Student: The target is a DUF4262 domain-containing protein: MDEEIAEVVREHGWYAANVSDGEPPFLYTIGLMQTCRHPEFIMFGLDANNAHALFSQLVRDIRAGGSFAEPGVRAVRLGGDEHQVGFRRVHPTRHPLCLGFAMGFMTNIGRMGELEAVQAFWPDSRGRFPFEVGCDLAVCDLQPRLDIGLSPREVRQFRRQWE
The starting binder is this nanobody: DVQLVESGGGLVQPGGSLRLSCAASGRTFSDYAMGWFRQAPGKAREFVVAITSDGRTLDAVSLEGRFTISRDNAKNTVYLQINSLRPEDTAVYYCASLRSSNDYFLGISEFMDYWGQGTLVTVSS

Computed backbone of the complex, before any changes:
Amino acid sequence: MDEEIAEVVREHGWYAANVSDGEPPFLYTIGLMQTCRHPEFIMFGLDANNAHALFSQLVRDIRAGGSFAEPGVRAVRLGGDEHQVGFRRVHPTRHPLCLGFAMGFMTNIGRMGELEAVQAFWPDSRGRFPFEVGCDLAVCDLQPRLDIGLSPREVRQFRRQWE
Amino acid sequence: DVQLVESGGGLVQPGGSLRLSCAASGRTFSDYAMGWFRQAPGKAREFVVAITSDGRTLDAVSLEGRFTISRDNAKNTVYLQINSLRPEDTAVYYCASLRSSNDYFLGISEFMDYWGQGTLVTVSS
Repeated sequence: MDEEIAEVVREHGWYAANVSDGEPPFLYTIGLMQTCRHPEFIMFGLDANNAHALFSQLVRDIRAGGSFAEPGVRAVRLGGDEHQVGFRRVHPTRHPLCLGFAMGFMTNIGRMGELEAVQAFWPDSRGRFPFEVGCDLAVCDLQPRLDIGLSPREVRQFRRQWE
Repeated sequence: DVQLVESGGGLVQPGGSLRLSCAASGRTFSDYAMGWFRQAPGKAREFVVAITSDGRTLDAVSLEGRFTISRDNAKNTVYLQINSLRPEDTAVYYCASLRSSNDYFLGISEFMDYWGQGTLVTVSS
């Protein structure tokens, strides 16, 4: 797995890690820290092909000089249509829970502890994001808030699972 | 339990070098990975460098190899050598330890087991 990821990042600039058995399912990138000097992306609750297509467009925009590292809402053109995408920085306590292969990649290139990630959010039917007041609960439930860190109690509970 | 005490901080000129020490007390120092973190005024604590219990070093590439960690298990001590000091290296430097069975979490401050009190490094012009 790690060798496959390294090969794909060398050849294509990034790798898409698909966690189809997640609750909810999610997709994240590996390699952008190295090839683009940009945080990795993670996105929940959409079909993996649609999430991959979005990430592909975001990477093209980054290579053209853009950045999605700062919190905010951005319009992203995908397939001729304009989509509103929300971005928030992933708290480092969430990295071991959701970004394990990205952590492994960073370790293998000698950059352990340097991983950064941004969660891409999609809005409800009224254009509101999970980090905004009034976002539809069904949409919020599909998109865990990774910008909120684990409490000390939650950190201890997660560590016990490793022992 | 492990207690960690940093030493060696102080005032240095740009381009200088400094060696920090972290003395550990406790029964099985060799069972721990050790790391250095730093916190500049007004900034979040950031990872600098770590060494596993078996001696593998992991460092932040963004620091351009200026930070070198080593360990002496006989003395229960970990060292941080800082070279080519720059004003942006001004920070409180913290030693931290993590039981080796939890190496997956190494470098994430919230997951570290024990912390020292910190030692201040000031780089002036």
How does it sit?

Tutor: Mostly through CDR3, which lies against the target's helices. Numbering each chain sequentially, binder Y104, F105, I108 and F111 surround target P96, with Y104 and F105 also reaching target W162. Binder D113 forms a salt bridge with target R159, while binder F47, L58 and L106 meet M112 in a target loop. All structures and effects here are computed predictions, with no experiment to confirm them.

Student: Each step mutates the best design so far, the template. Is D31E predicted to make it a weaker binder?

Tutor: No, predicted binding is about unchanged. This CDR1 position has no steady target contact with either acidic side chain. The template keeps D31.

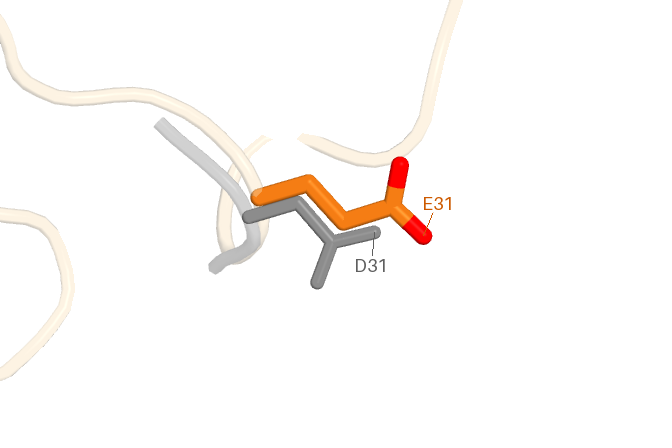
D31E, with the old side chain gray and the new one orange; target residues, blue in other close-ups, are too distant to appear. Each close-up shows one of several predicted models, with close polar atoms joined by dashes; the text goes by what most predictions agree on, which may be fewer bonds.

Student: Classify the predicted effect of S53P, S100T, D103E and F105V: enhancing, neutral or detrimental?

Tutor: Strongly enhancing in the prediction, and all four enter the template. In CDR3, V105 keeps target P96 and W162 but gives up F158, while T100 grazes target W162 and E103 grazes target M112. P53, in CDR2, makes no steady contact.

Elsewhere, binder S101 gains hydrogen bonds to the backbone of target W162, and binder L98 meets target R159, although binder V61 and Y104 lose hydrogen bonds. CDR3 may be better seated, but no single mutation can take the credit.

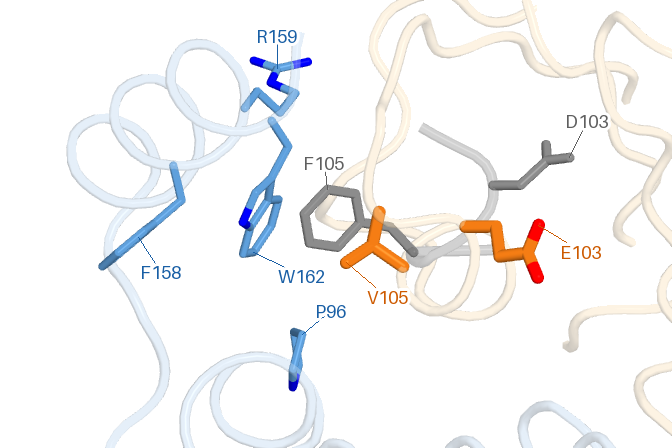
F105V and D103E, with target P96, F158, R159 and W162.

Student: Could R99Y weaken the modelled interaction?

Tutor: Yes, it is predicted to weaken it greatly, so R99 stays. This CDR3 arginine only brushes target W162 and E163, and tyrosine finds no steady partner. The new contacts of binder L98 and S101 vanish, despite gains at binder Y104 and F111. Arginine may help position the loop near the target's acidic end.

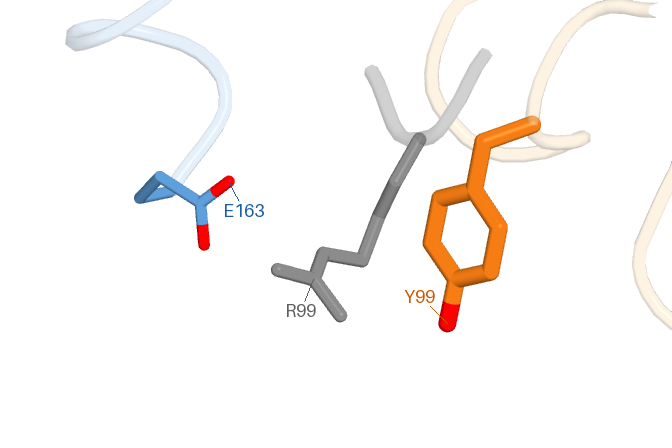
R99Y, with target E163.

Student: Do L58G, N102R, Y104R and G107L make a weaker binder in the prediction?

Tutor: Yes, predicted binding is far weaker, with no reliable placement on the target. In the template, L58 rests on target M112, N102 on target W162, and Y104 on target M103, G104 and T107. Removing leucine and putting charges against largely nonpolar surfaces could both hurt. The template stands.

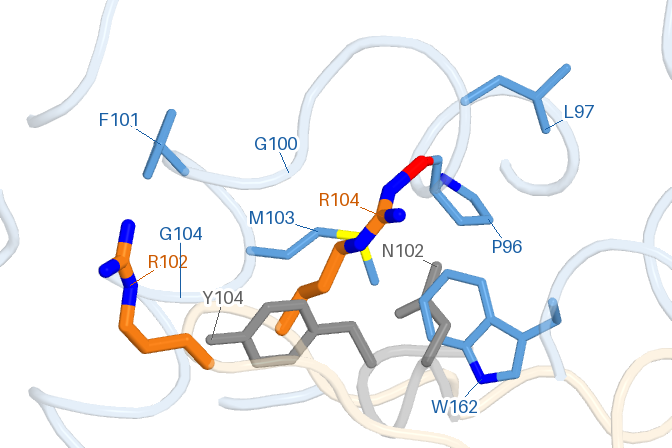
Y104R and N102R, with target residues including P96, M103, G104 and W162.

Student: How would you classify S101G, N102F, Y104F and F111L?

Tutor: Severely detrimental to predicted affinity, and none is kept. Glycine removes the hydroxyl that binder S101 offers target W162, and leucine replaces the F111 ring lying against target T93, P96, V155 and W162. Either loss might matter, but the complex is too uncertain to show new contacts.

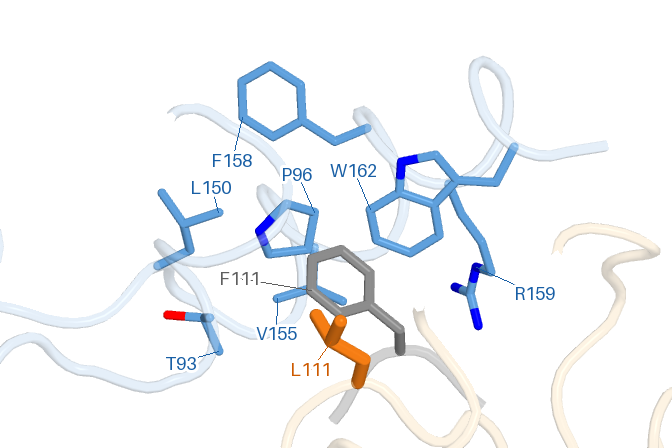
F111L, with target residues including T93, P96, V155 and W162.

Student: Could G107L alone weaken the predicted interaction?

Tutor: Yes, weaker binding is expected, so G107 stays. Leucine packs against target M112 and G113, which glycine hardly reaches. However, binder F47 loses target M112 and binder F111 loses target P96. Added bulk in CDR3 seems to displace more useful packing.

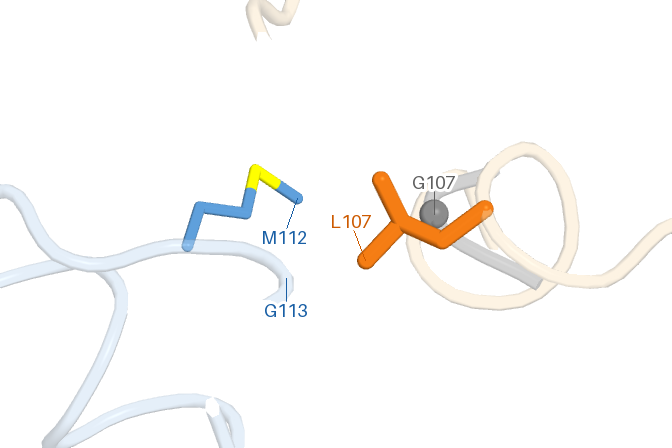
G107L, with target M112 and G113.

Student: Are L58I, D59L, E103S and F111Y expected to make a weaker binder?

Tutor: Yes, a far weaker one is predicted, without a dependable pose, so the template is unchanged. Its L58 and D59, in CDR2, hold target M112 through packing and a backbone hydrogen bond. That grip may suffer, or the hydroxyl of binder Y111 may suit its mostly nonpolar site poorly.

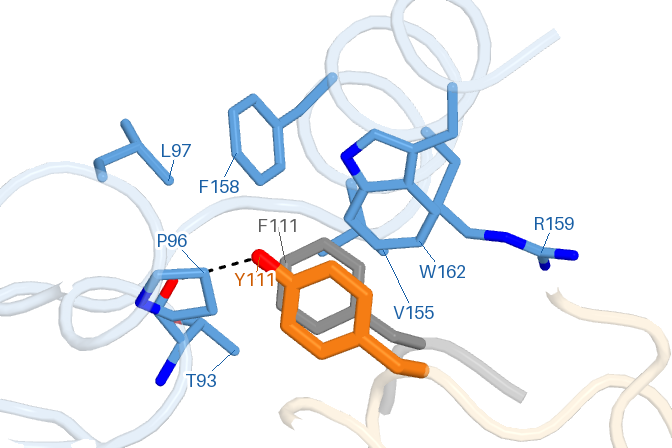
F111Y, with target residues including T93, P96, V155 and W162.

Student: Classify N102F by itself: enhancing, neutral or detrimental?

Tutor: Highly detrimental in the prediction, so N102 remains. The asparagine lies against target W162, whereas phenylalanine leaves no convincing complex. A ring beside tryptophan can stack, but here it may crowd the site or alter the CDR3 turn.

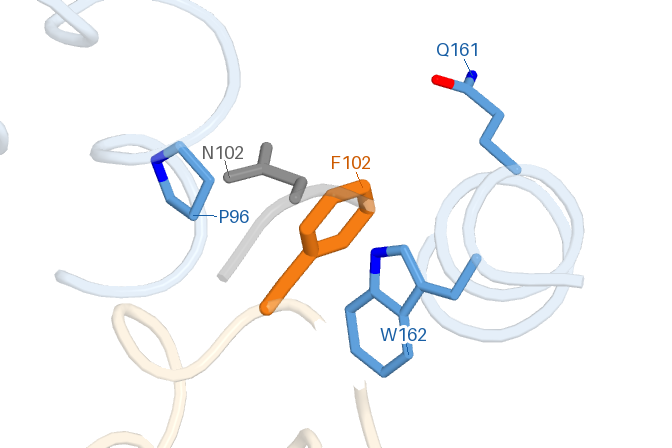
N102F, with target P96, Q161 and W162.

Student: Could D59V, V105M, I108Y and E110F weaken the modelled interaction?

Tutor: Yes, they are predicted to weaken it, and are dropped. Binder V59 keeps the backbone bond to target M112 and adds G110. Binder M105 trades target P96 for R159. Binder Y108 also leaves P96, gaining target M103 and a hydrogen bond to H95, and binder F110 adds target P92. Meanwhile, binder F111 loses target T93 and W162. The new contacts apparently fail to repay the lost central packing.

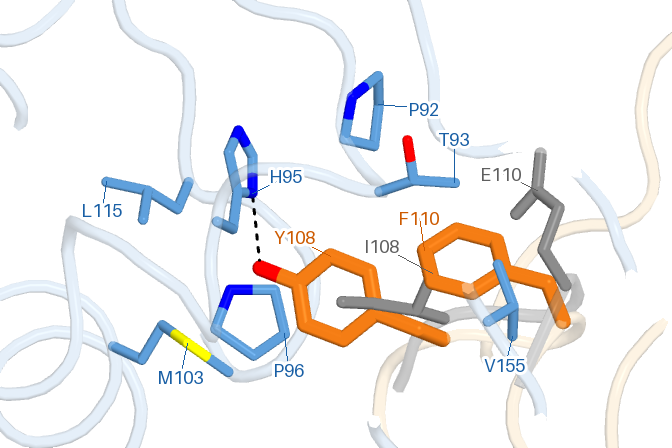
I108Y and E110F, with target residues including P92, T93, H95 and M103.

Student: Does D59G make a weaker binder in the prediction?

Tutor: No, a stronger one is predicted, and it becomes the template. Position 59 loses its backbone hydrogen bond to target M112 and now only skims target G110, R111 and M112, while binder F111 gains a backbone hydrogen bond to target R159. Glycine's flexibility may let the binder settle better, though the local contacts do not explain the gain.

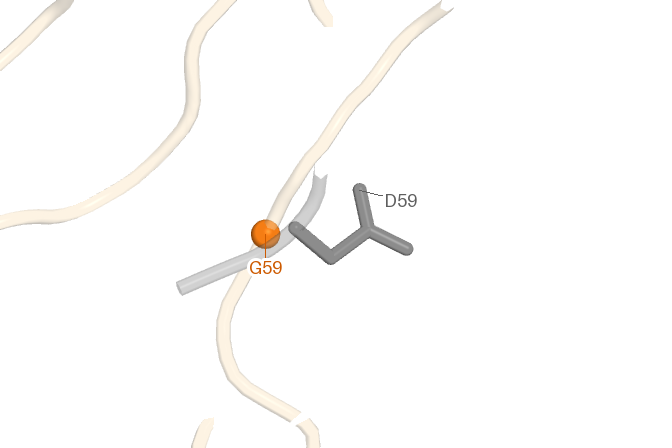
D59G, with no target residue near enough to draw.

Student: How would you classify T100S, S101E, G107L and I108G?

Tutor: Very detrimental to predicted binding, with no trustworthy pose, so the template holds. Binder I108 loses the side chain that covers target P92 and P96, and binder S101 loses its hydroxyl. G107L is also unfavorable alone on the earlier template, so several causes are plausible.

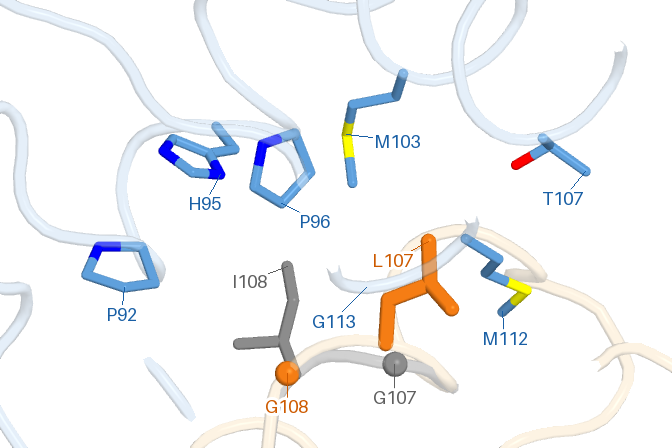
I108G and G107L laid onto the template's pose, with target residues including P92, P96, M112 and G113.

Student: Could Y104V, V105S, G107S and E110P weaken the predicted interaction?

Tutor: Yes, a large loss is expected, and none carries forward. No clear binding arrangement emerges. Valine probably cannot span target M103, G104 and T107 as binder Y104 does, and binder S105 offers target P96 and W162 less nonpolar surface. Proline could also distort the loop where binder E110 meets target T93.

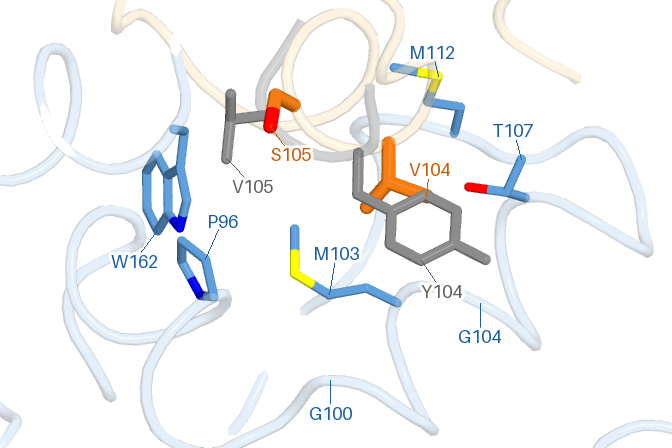
Y104V and V105S laid onto the template's pose, with target residues including P96, M103, T107 and W162.

Student: Is T100S alone predicted to make a weaker binder?

Tutor: Yes, far weaker in the prediction, so T100 stays. Threonine merely grazes target W162, and serine has no steady contact. Yet binder S101 loses its hydrogen bonds to W162, and binder L98 leaves target R159, just as with R99Y. Threonine's branched side chain may hold the loop in shape for its neighbors.

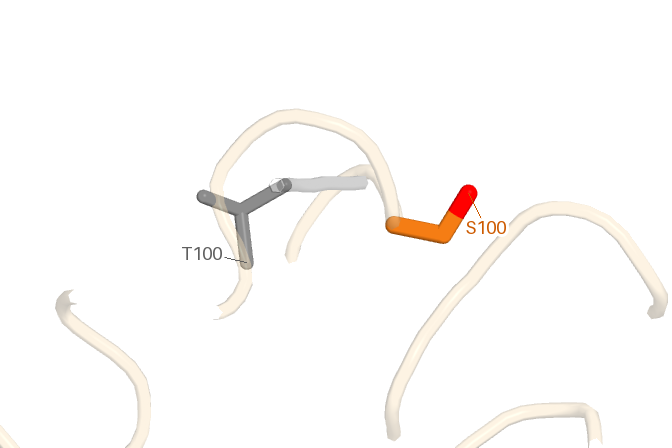
T100S, with the old binder laid onto the new pose and no target residue near enough to draw.

Student: Classify L58T, T100S, S101A and D113E: enhancing, neutral or detrimental?

Tutor: Detrimental to predicted affinity, so the template stands. Binder T58 gains hydrogen bonds to target E114 and the M112 backbone. But binder A101 lacks serine's bonds to target W162, and binder E113 rests on W162 in place of the salt bridge to target R159. The loss is smaller than with T100S alone, suggesting some compensation from the other mutations.

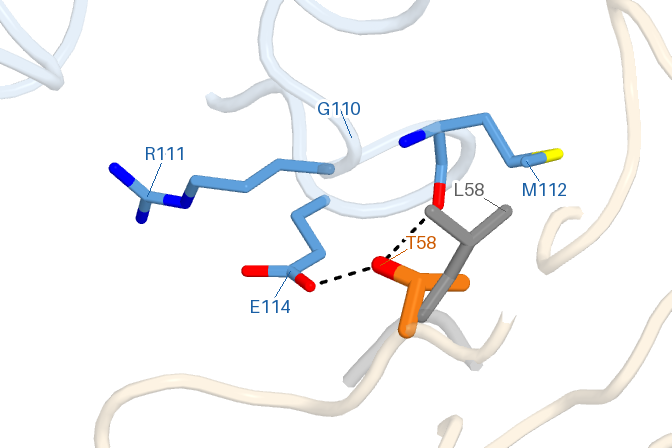
L58T, with the old binder laid onto the new pose, beside target G110, R111, M112 and E114.

Student: Could Y104H, G107D, E110L and F111Y weaken the modelled interaction?

Tutor: Yes, predicted binding falls sharply, and they are discarded. The binder cannot be placed with confidence. Its Y104 and F111, which cover the target's helices, both become more polar, and its D107 brings charge near target M112. Any of these might disturb the packing.

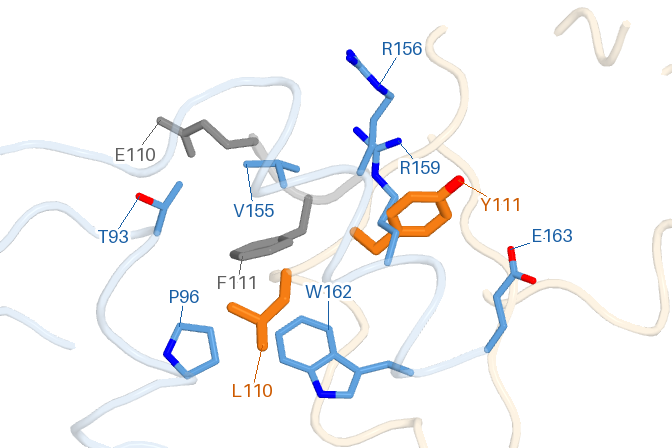
F111Y and E110L laid onto the template's pose, with target residues including T93, P96, V155 and R159.

Student: Is L106K expected to make a weaker binder?

Tutor: Yes, a much weaker one is predicted, so L106 stays. This CDR3 leucine touches target M112 only lightly, yet lysine leaves no credible pose. That contact hardly explains the loss; perhaps leucine supports the loop in a sheltered spot unsuited to charge.

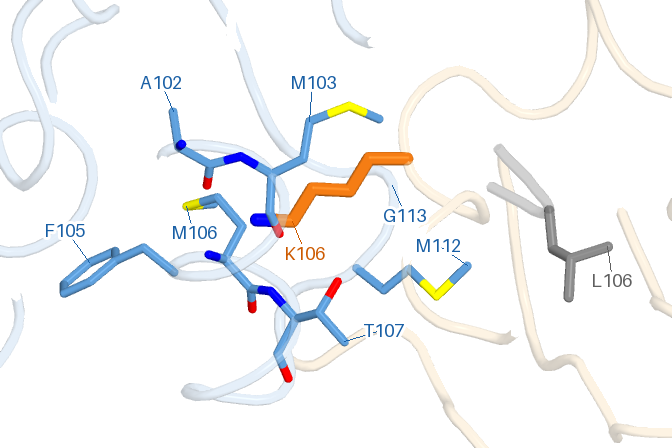
L106K laid onto the template's pose, with target residues including M103, M106, T107 and M112.

Student: Which design is best overall?

Tutor: The one carrying S53P, D59G, S100T, D103E and F105V, predicted to bind far better than the start and modelled with a confident interface.
Its sequence is: DVQLVESGGGLVQPGGSLRLSCAASGRTFSDYAMGWFRQAPGKAREFVVAITPDGRTLGAVSLEGRFTISRDNAKNTVYLQINSLRPEDTAVYYCASLRTSNEYVLGISEFMDYWGQGTLVTVSS

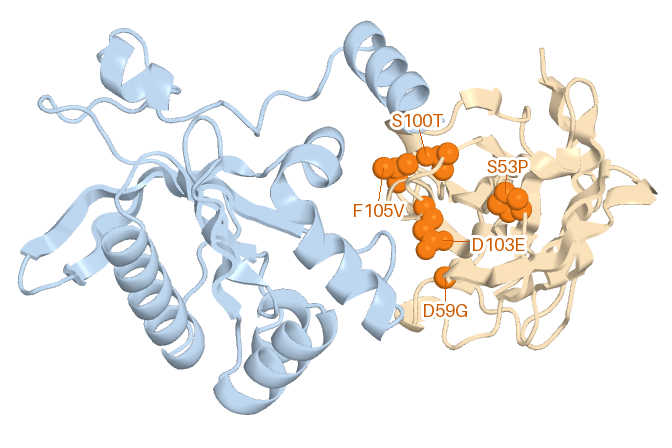
The final complex, with the target pale blue, the binder pale orange and side chains that differ from the start as orange spheres.

Student: What does this target want from a binder?

Tutor: The predictions favor closely fitted nonpolar packing on its helices: compact binder V105 and I108 around target P96, aromatic binder Y104 over target M103 to T107, and binder F111 among target P96, L150, V155 and W162. Binder S101 supplies a small hydrogen-bonding side chain for the W162 backbone, and binder D113 an acid for target R159. Binder F47 and L58 give target M112 nonpolar partners. These preferences rest on contacts and combined mutations, so each is tentative.

Single mutations speak more directly. In the binder, the predictions favor glycine at 59 and 107, arginine at 99, threonine at 100, asparagine at 102 and leucine at 106. They disfavor the rings tried at 99 and 102, serine at 100, lysine at 106 and bulk at 107. Above all, they favor preserving how CDR3 sits, including residues that scarcely touch the target, over adding contacts at its expense.